# Substitutions in a nanobody designed against a Poseidonibacter lekithochrous protein

The target was an effector binding domain-containing protein from Poseidonibacter lekithochrous, possibly a single domain of it.

Target sequence: MIKILIFLILYTYSNALEFNFKQTALDEFEIKGFSKAIVYKTKEDRDNQIAKLWEKLFSSNNFSVKKSKDKKLYVVYTNYKKNSFDCFIGIKSDLKIKNFESKLIKDSKYQRGILKYEQNLNMSDIWDEIQKEKVNRNFKTDIEEYRLFDLSKSKYDVTIYLSSK

Starting nanobody, numbered sequentially along the chain: QVQLVESGGGLVQAGGSLRLSCAASGRTFLIAIFGWFRQAPGKERESVAAINVIFEETHYADSVKGRFTISRDNSKNTVYLQMNSLKPEDTAVYYCAAVLWLPYLRDEPYEYWGQGTQVTVSS

Co-folded model of the target and the binder:
């Protein structure tokens, strides 16, 4: 049934998933959206809080991807501690958007990897696999970047940026 | 949990027009994609049109391009399929579907379906 299929998909991704992280640099940019300081006891608690932040973004009357510079959605993780971090979900934009928070992401070097995301893929599992990668990370800023790839098949590209020295 | 209810089906002459509606209720603010599908007797269900409401993009099957238009209202809870220049081969049960944005949720359905509405195009 669905659980068996999901297990096989996740097992295949875990065993064959190669991120091919390559060093790149990003210029400074501004993200507009909503943030939360996430404090959690379990992965489920953490993930539910992230899901609620997505709900907040999409339920806002002022949200439109057309206000973005690049028609992409972003999640930015900062301020990592043992069981907490700051999470910002939004769009790149120079516009002042009513009721949106703003965050400046300073220029930095990153390890960059791209995944083809489907609606049934769980990003928590993807991050568990990323944690096993032996890449040079400073854990200051990590980014998920989402782009619509193929609407007819409900596929997105997800690009992961892991800040580095 | 999302519920979808289609309406607007019926009998129409070839060359005519119909407008289908799909009303969504429940956790509607997480809907990323609305889709219209159809199934004719003895055939497989096929995609007709889709709209990604987050990225504001549309897609149409080749067989309906230029004749059908997907759109939605300002409340973002109702999606329409405007069907013009209808042909007998457009005769089918039309289904509305919704796909949710749930990158961090496990054990939740990603897809929800309506019950369908019959469209019959006569010569």
């Amino acid at each position: 049934m669905i659980k068996i299929l999901i297990f096989l998909i996740l097992y295949t991704y875990s065993n064959a998933l190669e991120f091919n992280f390559k060093q790149t640099a990003l210029d400074e940019f501004e993200i507009k959206g909503f943030s939360k300081a996430i404090v959690y006891k379990t992965k489920e608690d953490r993930d539910n809080q992230i899901a609620k932040l997505w709900e907040k973004l999409f339920s806002s009357n002022n949200f439109s991807v057309k206000k973005s510079k690049d028609k992409k959605l972003y999640v930015v993780y900062t301020n990592y501690k043992k069981n907490s971090f700051d999470c910002f979900i939004g769009i790149k934009s120079d516009l002042k958007i009513k009721n949106f928070e703003s965050k400046l992401i300073k220029d930095s070097k990153y390890q960059r990897g791209i995944l083809k995301y489907e609606q049934n893929l769980n990003m928590s599992d993807i991050w568990d696999e990323i944690q096993k990668e032996k890449v040079n990370r400073n854990f200051k800023t990590d980014i998920e970047e989402y782009r619509l790839f193929d609407l007819s098949k409900s596929k997105y590209d997800v690009t992961i940026y892991l800040s580095s020295k | 949990q999302v519920q979808l209810v289609e309406s607007g089906g019926g009998l129409v002459q070839a060359g005519g027009s119909l407008r289908l509606s799909c009303a969504a209720s429940g956790r509607t603010f997480l809907i990323a994609i609305f889709g219209w599908f159809r199934q004719a007797p003895g055939k497989e269900r096929e995609s007709v049109a889709a709209i990604n409401v987050i990225f504001e993009e549309t897609h149409y099957a080749d067989s309906v391009k230029g004749r059908f238009t997907i759109s939605r209202d300002n409340s973002k809870n109702t999606v329409y399929l405007q069907m013009n220049s209808l042909k007998p081969e457009d005769t089918a049960v039309y289904y509305c579907a919704a796909v949710l944005w749930l990158p961090y949720l496990r054990d939740e359905p990603y897809e929800y379906w309506g019950q369908g509405t019959q469209v019959t195009v006569s010569s």

All structures and binding effects here were computed, not measured, and may be mistaken.

## 1. Glu56Arg/Val99Leu

With Glu56Arg/Val99Leu, computed binding fell sharply from that of the starting design, which remained the reference. In CDR2, Glu56 had formed a salt bridge with target Lys66 and a hydrogen bond with target Ser64; arginine made neither. In CDR3, Leu99 reached target Ser154, but the pose shifted and binder Arg27 lost its salt bridge to target Glu55. Reversing the charge beside a lysine was a plausible cause, although the substitutions were not separated.

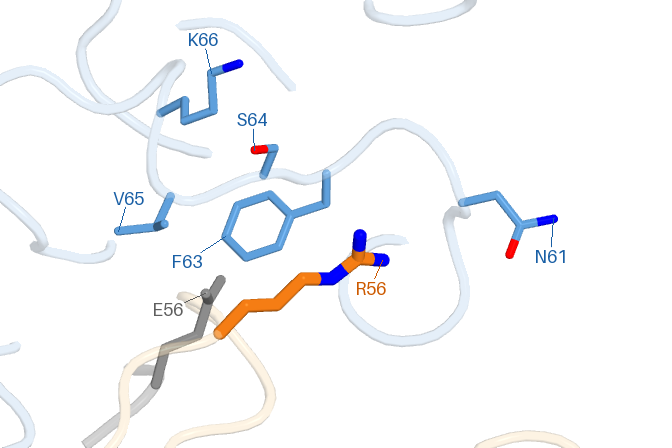
Glu56Arg near target Ser64, Val65 and Lys66, with the old side chain in gray, the new one in orange and target residues in blue. In every panel, a dashed line is a polar contact in that particular model; the text follows the consensus of the predictions, so the two can differ.

## 2. Asn52Tyr/Tyr110His

The Asn52Tyr/Tyr110His variant ranked worse than the reference. Asn52 in CDR2 had rested against target Leu148 and Leu151 and hydrogen-bonded to target Tyr156. Tyrosine lay along target residues 149–151 instead, bonding to the Leu151 backbone, while His110 in CDR3 gained a hydrogen bond to target Asn120. The nanobody moved, and its Phe55 left target Leu73. The large ring may have crowded a site suited to a short polar side chain.

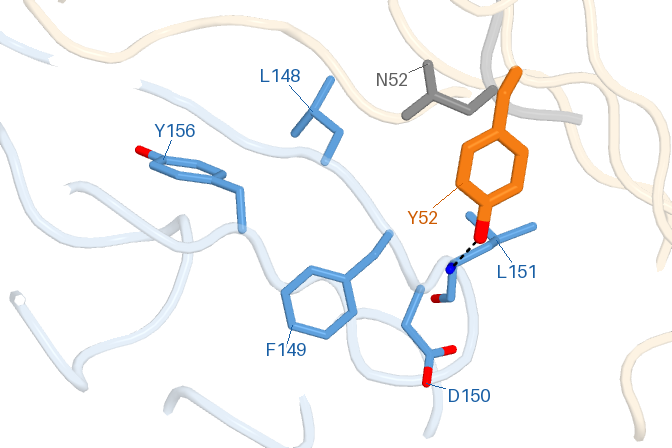
Asn52Tyr with target Leu148, Leu151 and Tyr156.

## 3. Val99Arg

Val99Arg lowered computed binding. Valine had made no lasting contact, whereas arginine reached target Leu151. The pose changed, separating binder Asn52 from target Leu148 and binder Tyr104 from target Glu144. The added contact apparently did not make up for these losses.

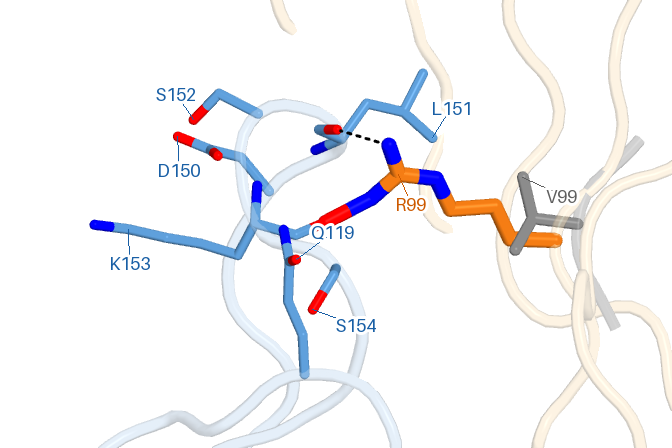
Val99Arg with target Gln119 and the stretch from Asp150 to Ser154.

## 4. Pro103Leu

Pro103Leu ranked about level with the reference and was not retained. This CDR3 proline had lain against target Trp54 and Met123, with a backbone hydrogen bond to the latter. Leucine held no consistent contact, and neighboring Tyr104 lost its hydrogen bond to target Trp127. The contacts did not explain why these losses cost so little.

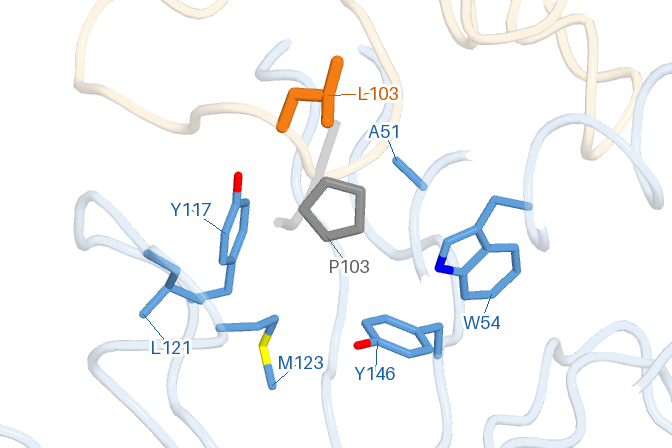
Pro103Leu among target Trp54, Met123 and Tyr146.

## 5. Thr58Glu

Computed binding went down with Thr58Glu in CDR2. Threonine and glutamate both only grazed target Leu151, so the contacts offered no explanation. Threonine favors extended backbone conformations, and its removal may have affected the nanobody itself.

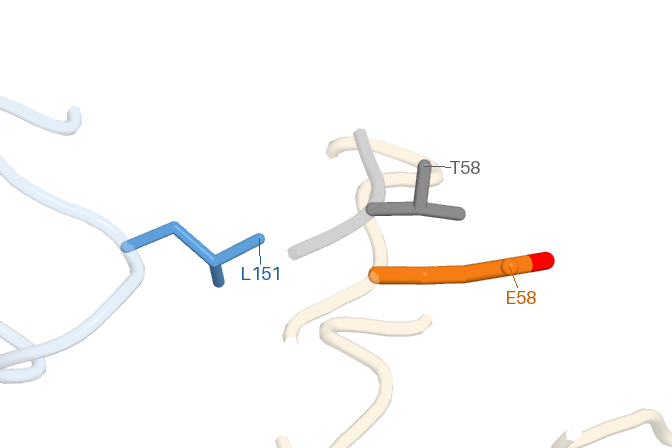
Thr58Glu beside target Leu151.

## 6. Ile51Gly

The Ile51Gly variant ranked worse. Both residues were marginal to target Leu151, but elsewhere in CDR2, His59 lost its hold on target Leu151 and Ser152. An isoleucine at this position usually faces the nanobody core, so it may have braced the loop in a way that glycine could not.

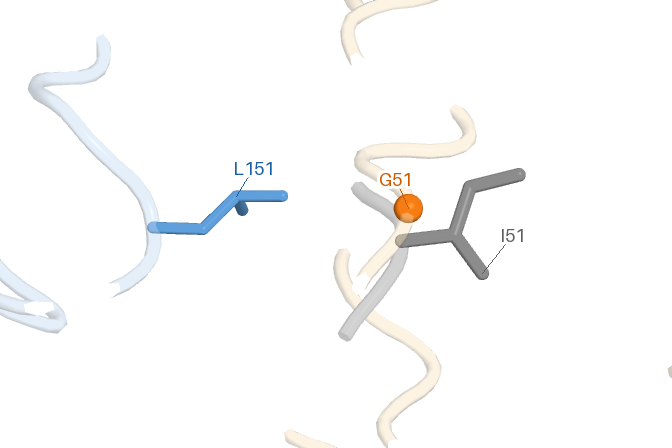
Ile51Gly beside target Leu151.

## 7. Ile33Leu/Asn52Tyr

Combining Ile33Leu with Asn52Tyr reduced computed binding. Ile33 in CDR1 had touched target Leu151 and Ser154, while leucine engaged neither steadily. Tyr52 bonded to the backbone of target Asp150 and Leu151 in place of the asparagine's bond to Tyr156. As in variant 2, the pose shifted and binder Phe55 came away from target Leu73. This recurrence pointed to the tyrosine, though it was never tested alone.

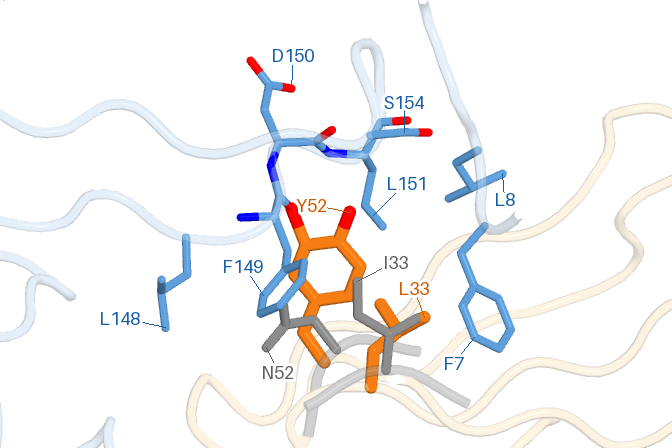
Ile33Leu/Asn52Tyr with target Leu148, Asp150, Leu151 and Ser154.

## 8. Ile51Leu/Ile54Leu

Ile51Leu/Ile54Leu, both in CDR2, ranked below the reference. Ile54 had nestled among target Phe58, Phe63 and Leu73, but leucine kept only Phe58. Leu51 had no stable partner, and in the altered pose binder Asn52 and His59 lost target Leu148 and Ser152, respectively. Since both substitutions preserved hydrophobicity and size, side-chain branching probably mattered at one or both positions.

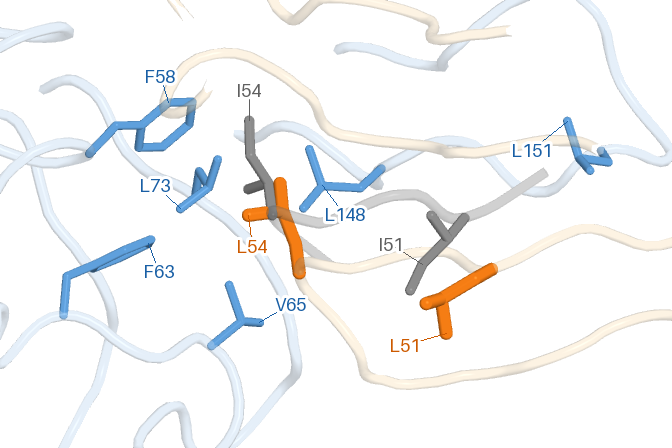
Ile51Leu/Ile54Leu with target Phe58, Phe63, Leu73 and Leu151.

## 9. Leu100Phe

Leu100Phe left computed binding essentially unchanged and was not carried forward. Neither side chain at this CDR3 position engaged the target persistently, although binder Pro103 gained a contact with target Tyr146. The aromatic ring seemingly had no target surface to cover.

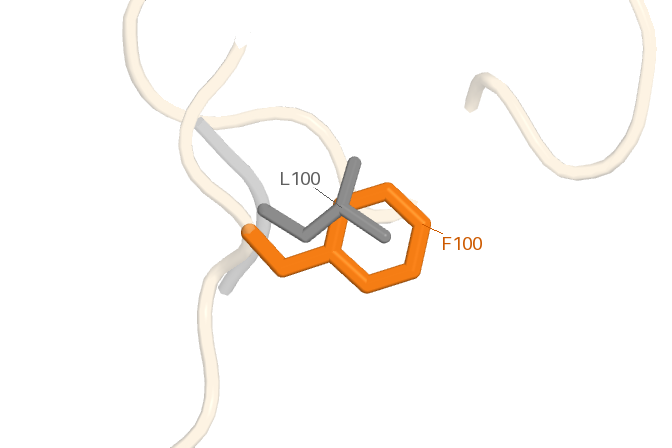
Leu100Phe, with no target residue near enough to be drawn.

## 10. Ala50Gly/Glu56Gln

The CDR2 variant Ala50Gly/Glu56Gln ranked far worse. Glycine removed the methyl group that had met target Leu151. Glutamine, similar in size to glutamate but neutral, lost the Lys66 salt bridge and Ser64 hydrogen bond on the target. The pose shifted, also loosening binder Ile33, Asn52 and His59. Together with variant 1, this suggested that the negative charge at position 56 was important, although each included a second substitution.

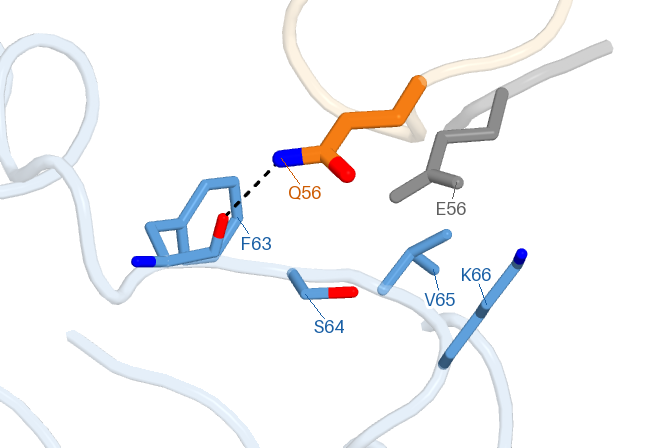
Glu56Gln near target Ser64, Val65 and Lys66.

## 11. Val99Asn

Computed binding went up with Val99Asn, and this variant became the reference. Asparagine only brushed target Ser154, where valine had had no regular partner. The pose shifted, and CDR3 gave up contacts between Tyr104 and target Ser124, Leu105 and target Ala51, and Arg106 and target Asn122. These changes did not explain the gain. A polar group may have suited the surroundings of Ser154, though polarity alone was insufficient, given the result with arginine.

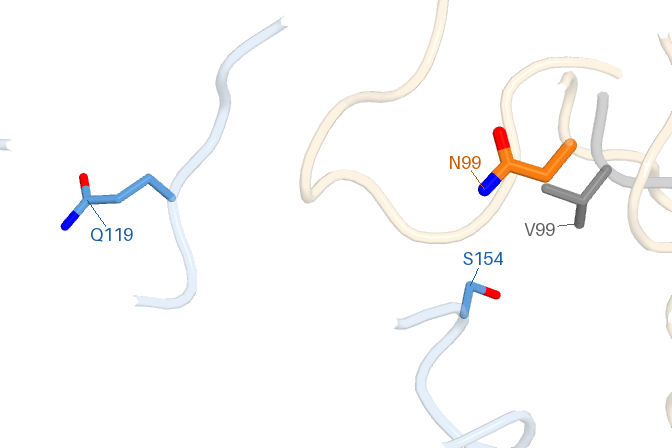
Val99Asn with target Gln119 and Ser154.

## 12. Glu57Leu

Glu57Leu ranked worse than the Asn99 reference. Glu57 in CDR2 had leaned on target Leu148. Despite being hydrophobic, leucine only skimmed target Leu148 and Leu151, and binder Ala50 lost its contact with Leu151. Glutamate may have fitted better because it could combine nonpolar contact along its stem with attraction to nearby target Lys71.

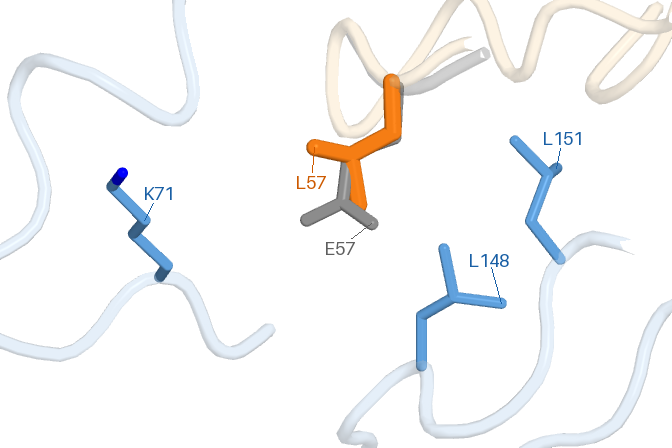
Glu57Leu with target Lys71, Leu148 and Leu151.

## 13. Asp107Thr

Asp107Thr had no appreciable effect on computed binding, and the reference was kept. This CDR3 position traded a glancing approach to target Lys155 for an equally faint one to target Asn120. Its charge appeared to contribute little in this background.

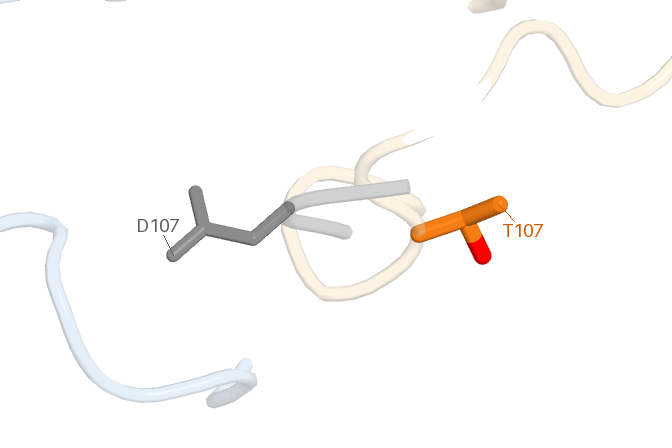
Asp107Thr, with the old binder superimposed on the new pose and no target residue near enough to be drawn.

## 14. Phe29Ala

The Phe29Ala variant ranked better and replaced the reference. In CDR1, phenylalanine had rested on Ser59 of a target helix. Alanine met Glu55 of that helix instead, and binder Leu30 gained contact with target Trp54. Removing the ring may have let the loop settle closer, bringing its leucine onto a hydrophobic partner.

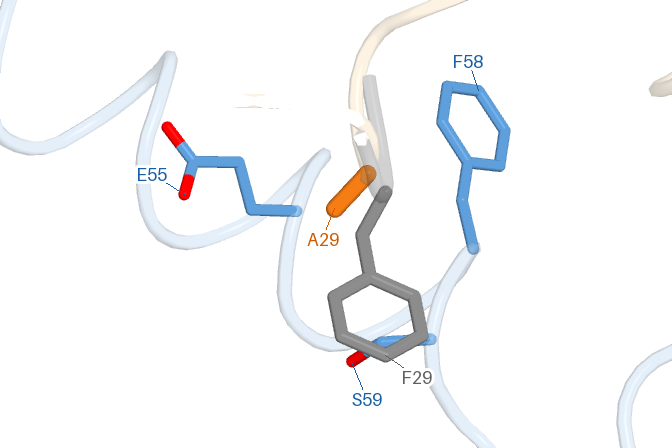
Phe29Ala beside target Glu55, Phe58 and Ser59.

## 15. Asn99Lys/Leu105Ser

Asn99Lys/Leu105Ser raised computed binding, and both substitutions joined Ala29 in the reference. Lys99 lay against target Ser154, which asparagine had not held steadily. Leu105 had only skirted target residues 119–121 and Tyr156, and serine remained loosely near Asn120. Elsewhere in CDR3, Leu102 gained contacts with target Tyr117 and Tyr156, and Tyr104 hydrogen-bonded to the backbone of target Ala51. Binder Glu57 lost a salt bridge to target Lys71. Better seating of CDR3 may have outweighed that loss, but neither substitution could be credited individually.

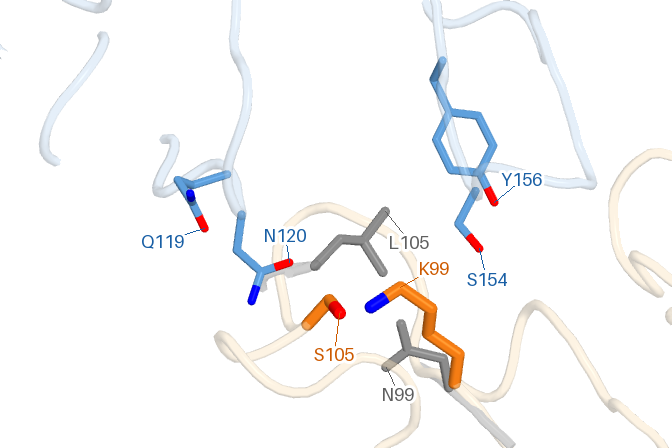
Asn99Lys/Leu105Ser with target Gln119, Asn120, Ser154 and Tyr156.

## 16. Phe55Leu

With Phe55Leu, computed binding dropped steeply, so the reference stood. The CDR2 phenylalanine had spanned target Val65, Leu73, Arg147, Leu148 and Tyr156, whereas leucine reached only Leu148 and Leu151. The pose shifted, detaching binder Ile33 and Ala50 from target Leu151 and binder Asn52 from target Leu148, despite some new contacts elsewhere. The broad, flat ring probably filled this largely hydrophobic site and fixed the loop's position in a way that the smaller side chain could not.

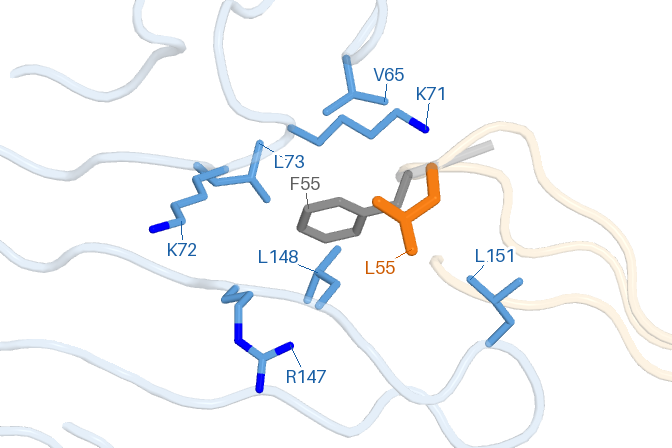
Phe55Leu among target Val65, Leu73, Arg147, Leu148 and Leu151.

## Final design and what the predictions favored

The best design was variant 15, carrying Phe29Ala/Val99Lys/Leu105Ser relative to the start. It ranked far better than the starting nanobody, and its interface was predicted with confidence.

Final sequence: QVQLVESGGGLVQAGGSLRLSCAASGRTALIAIFGWFRQAPGKERESVAAINVIFEETHYADSVKGRFTISRDNSKNTVYLQMNSLKPEDTAVYYCAAKLWLPYSRDEPYEYWGQGTQVTVSS

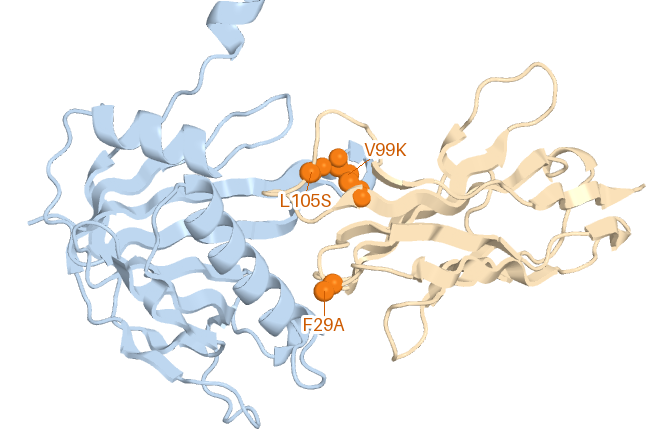
The whole final complex, with the target in pale blue, the binder in pale orange and side chains that differ from the start as orange spheres.

The predictions favored large hydrophobic side chains over the target surface formed by Trp54, Phe58, Leu73, Tyr146, Leu148 and Tyr156. Binder Phe55 had the clearest support, since leucine alone was very costly there. Binder Trp101, Leu102 and Leu30 also covered this surface but were never substituted. Around target Leu151, the models favored keeping binder Ile33, Ala50 and a compact Asn52 bonded to target Tyr156. They likewise favored Ile54 against target Phe58, although evidence for these positions came from paired substitutions.

At the polar margins, the favored arrangement placed an acidic residue at binder position 56 opposite target Lys66, retained Glu57 and preserved the salt bridge from binder Arg27 to target Glu55. A small residue was preferred at binder position 29. At position 99, asparagine helped, as did lysine when accompanied by Ser105.

The predictions argued against removing the charge at position 56, shrinking Phe55, placing tyrosine at 52 or arginine at 99, and disturbing Ile51 or Thr58 despite their minimal contact with the target. The substitutions tried at positions 100, 103 and 107 offered no computed advantage.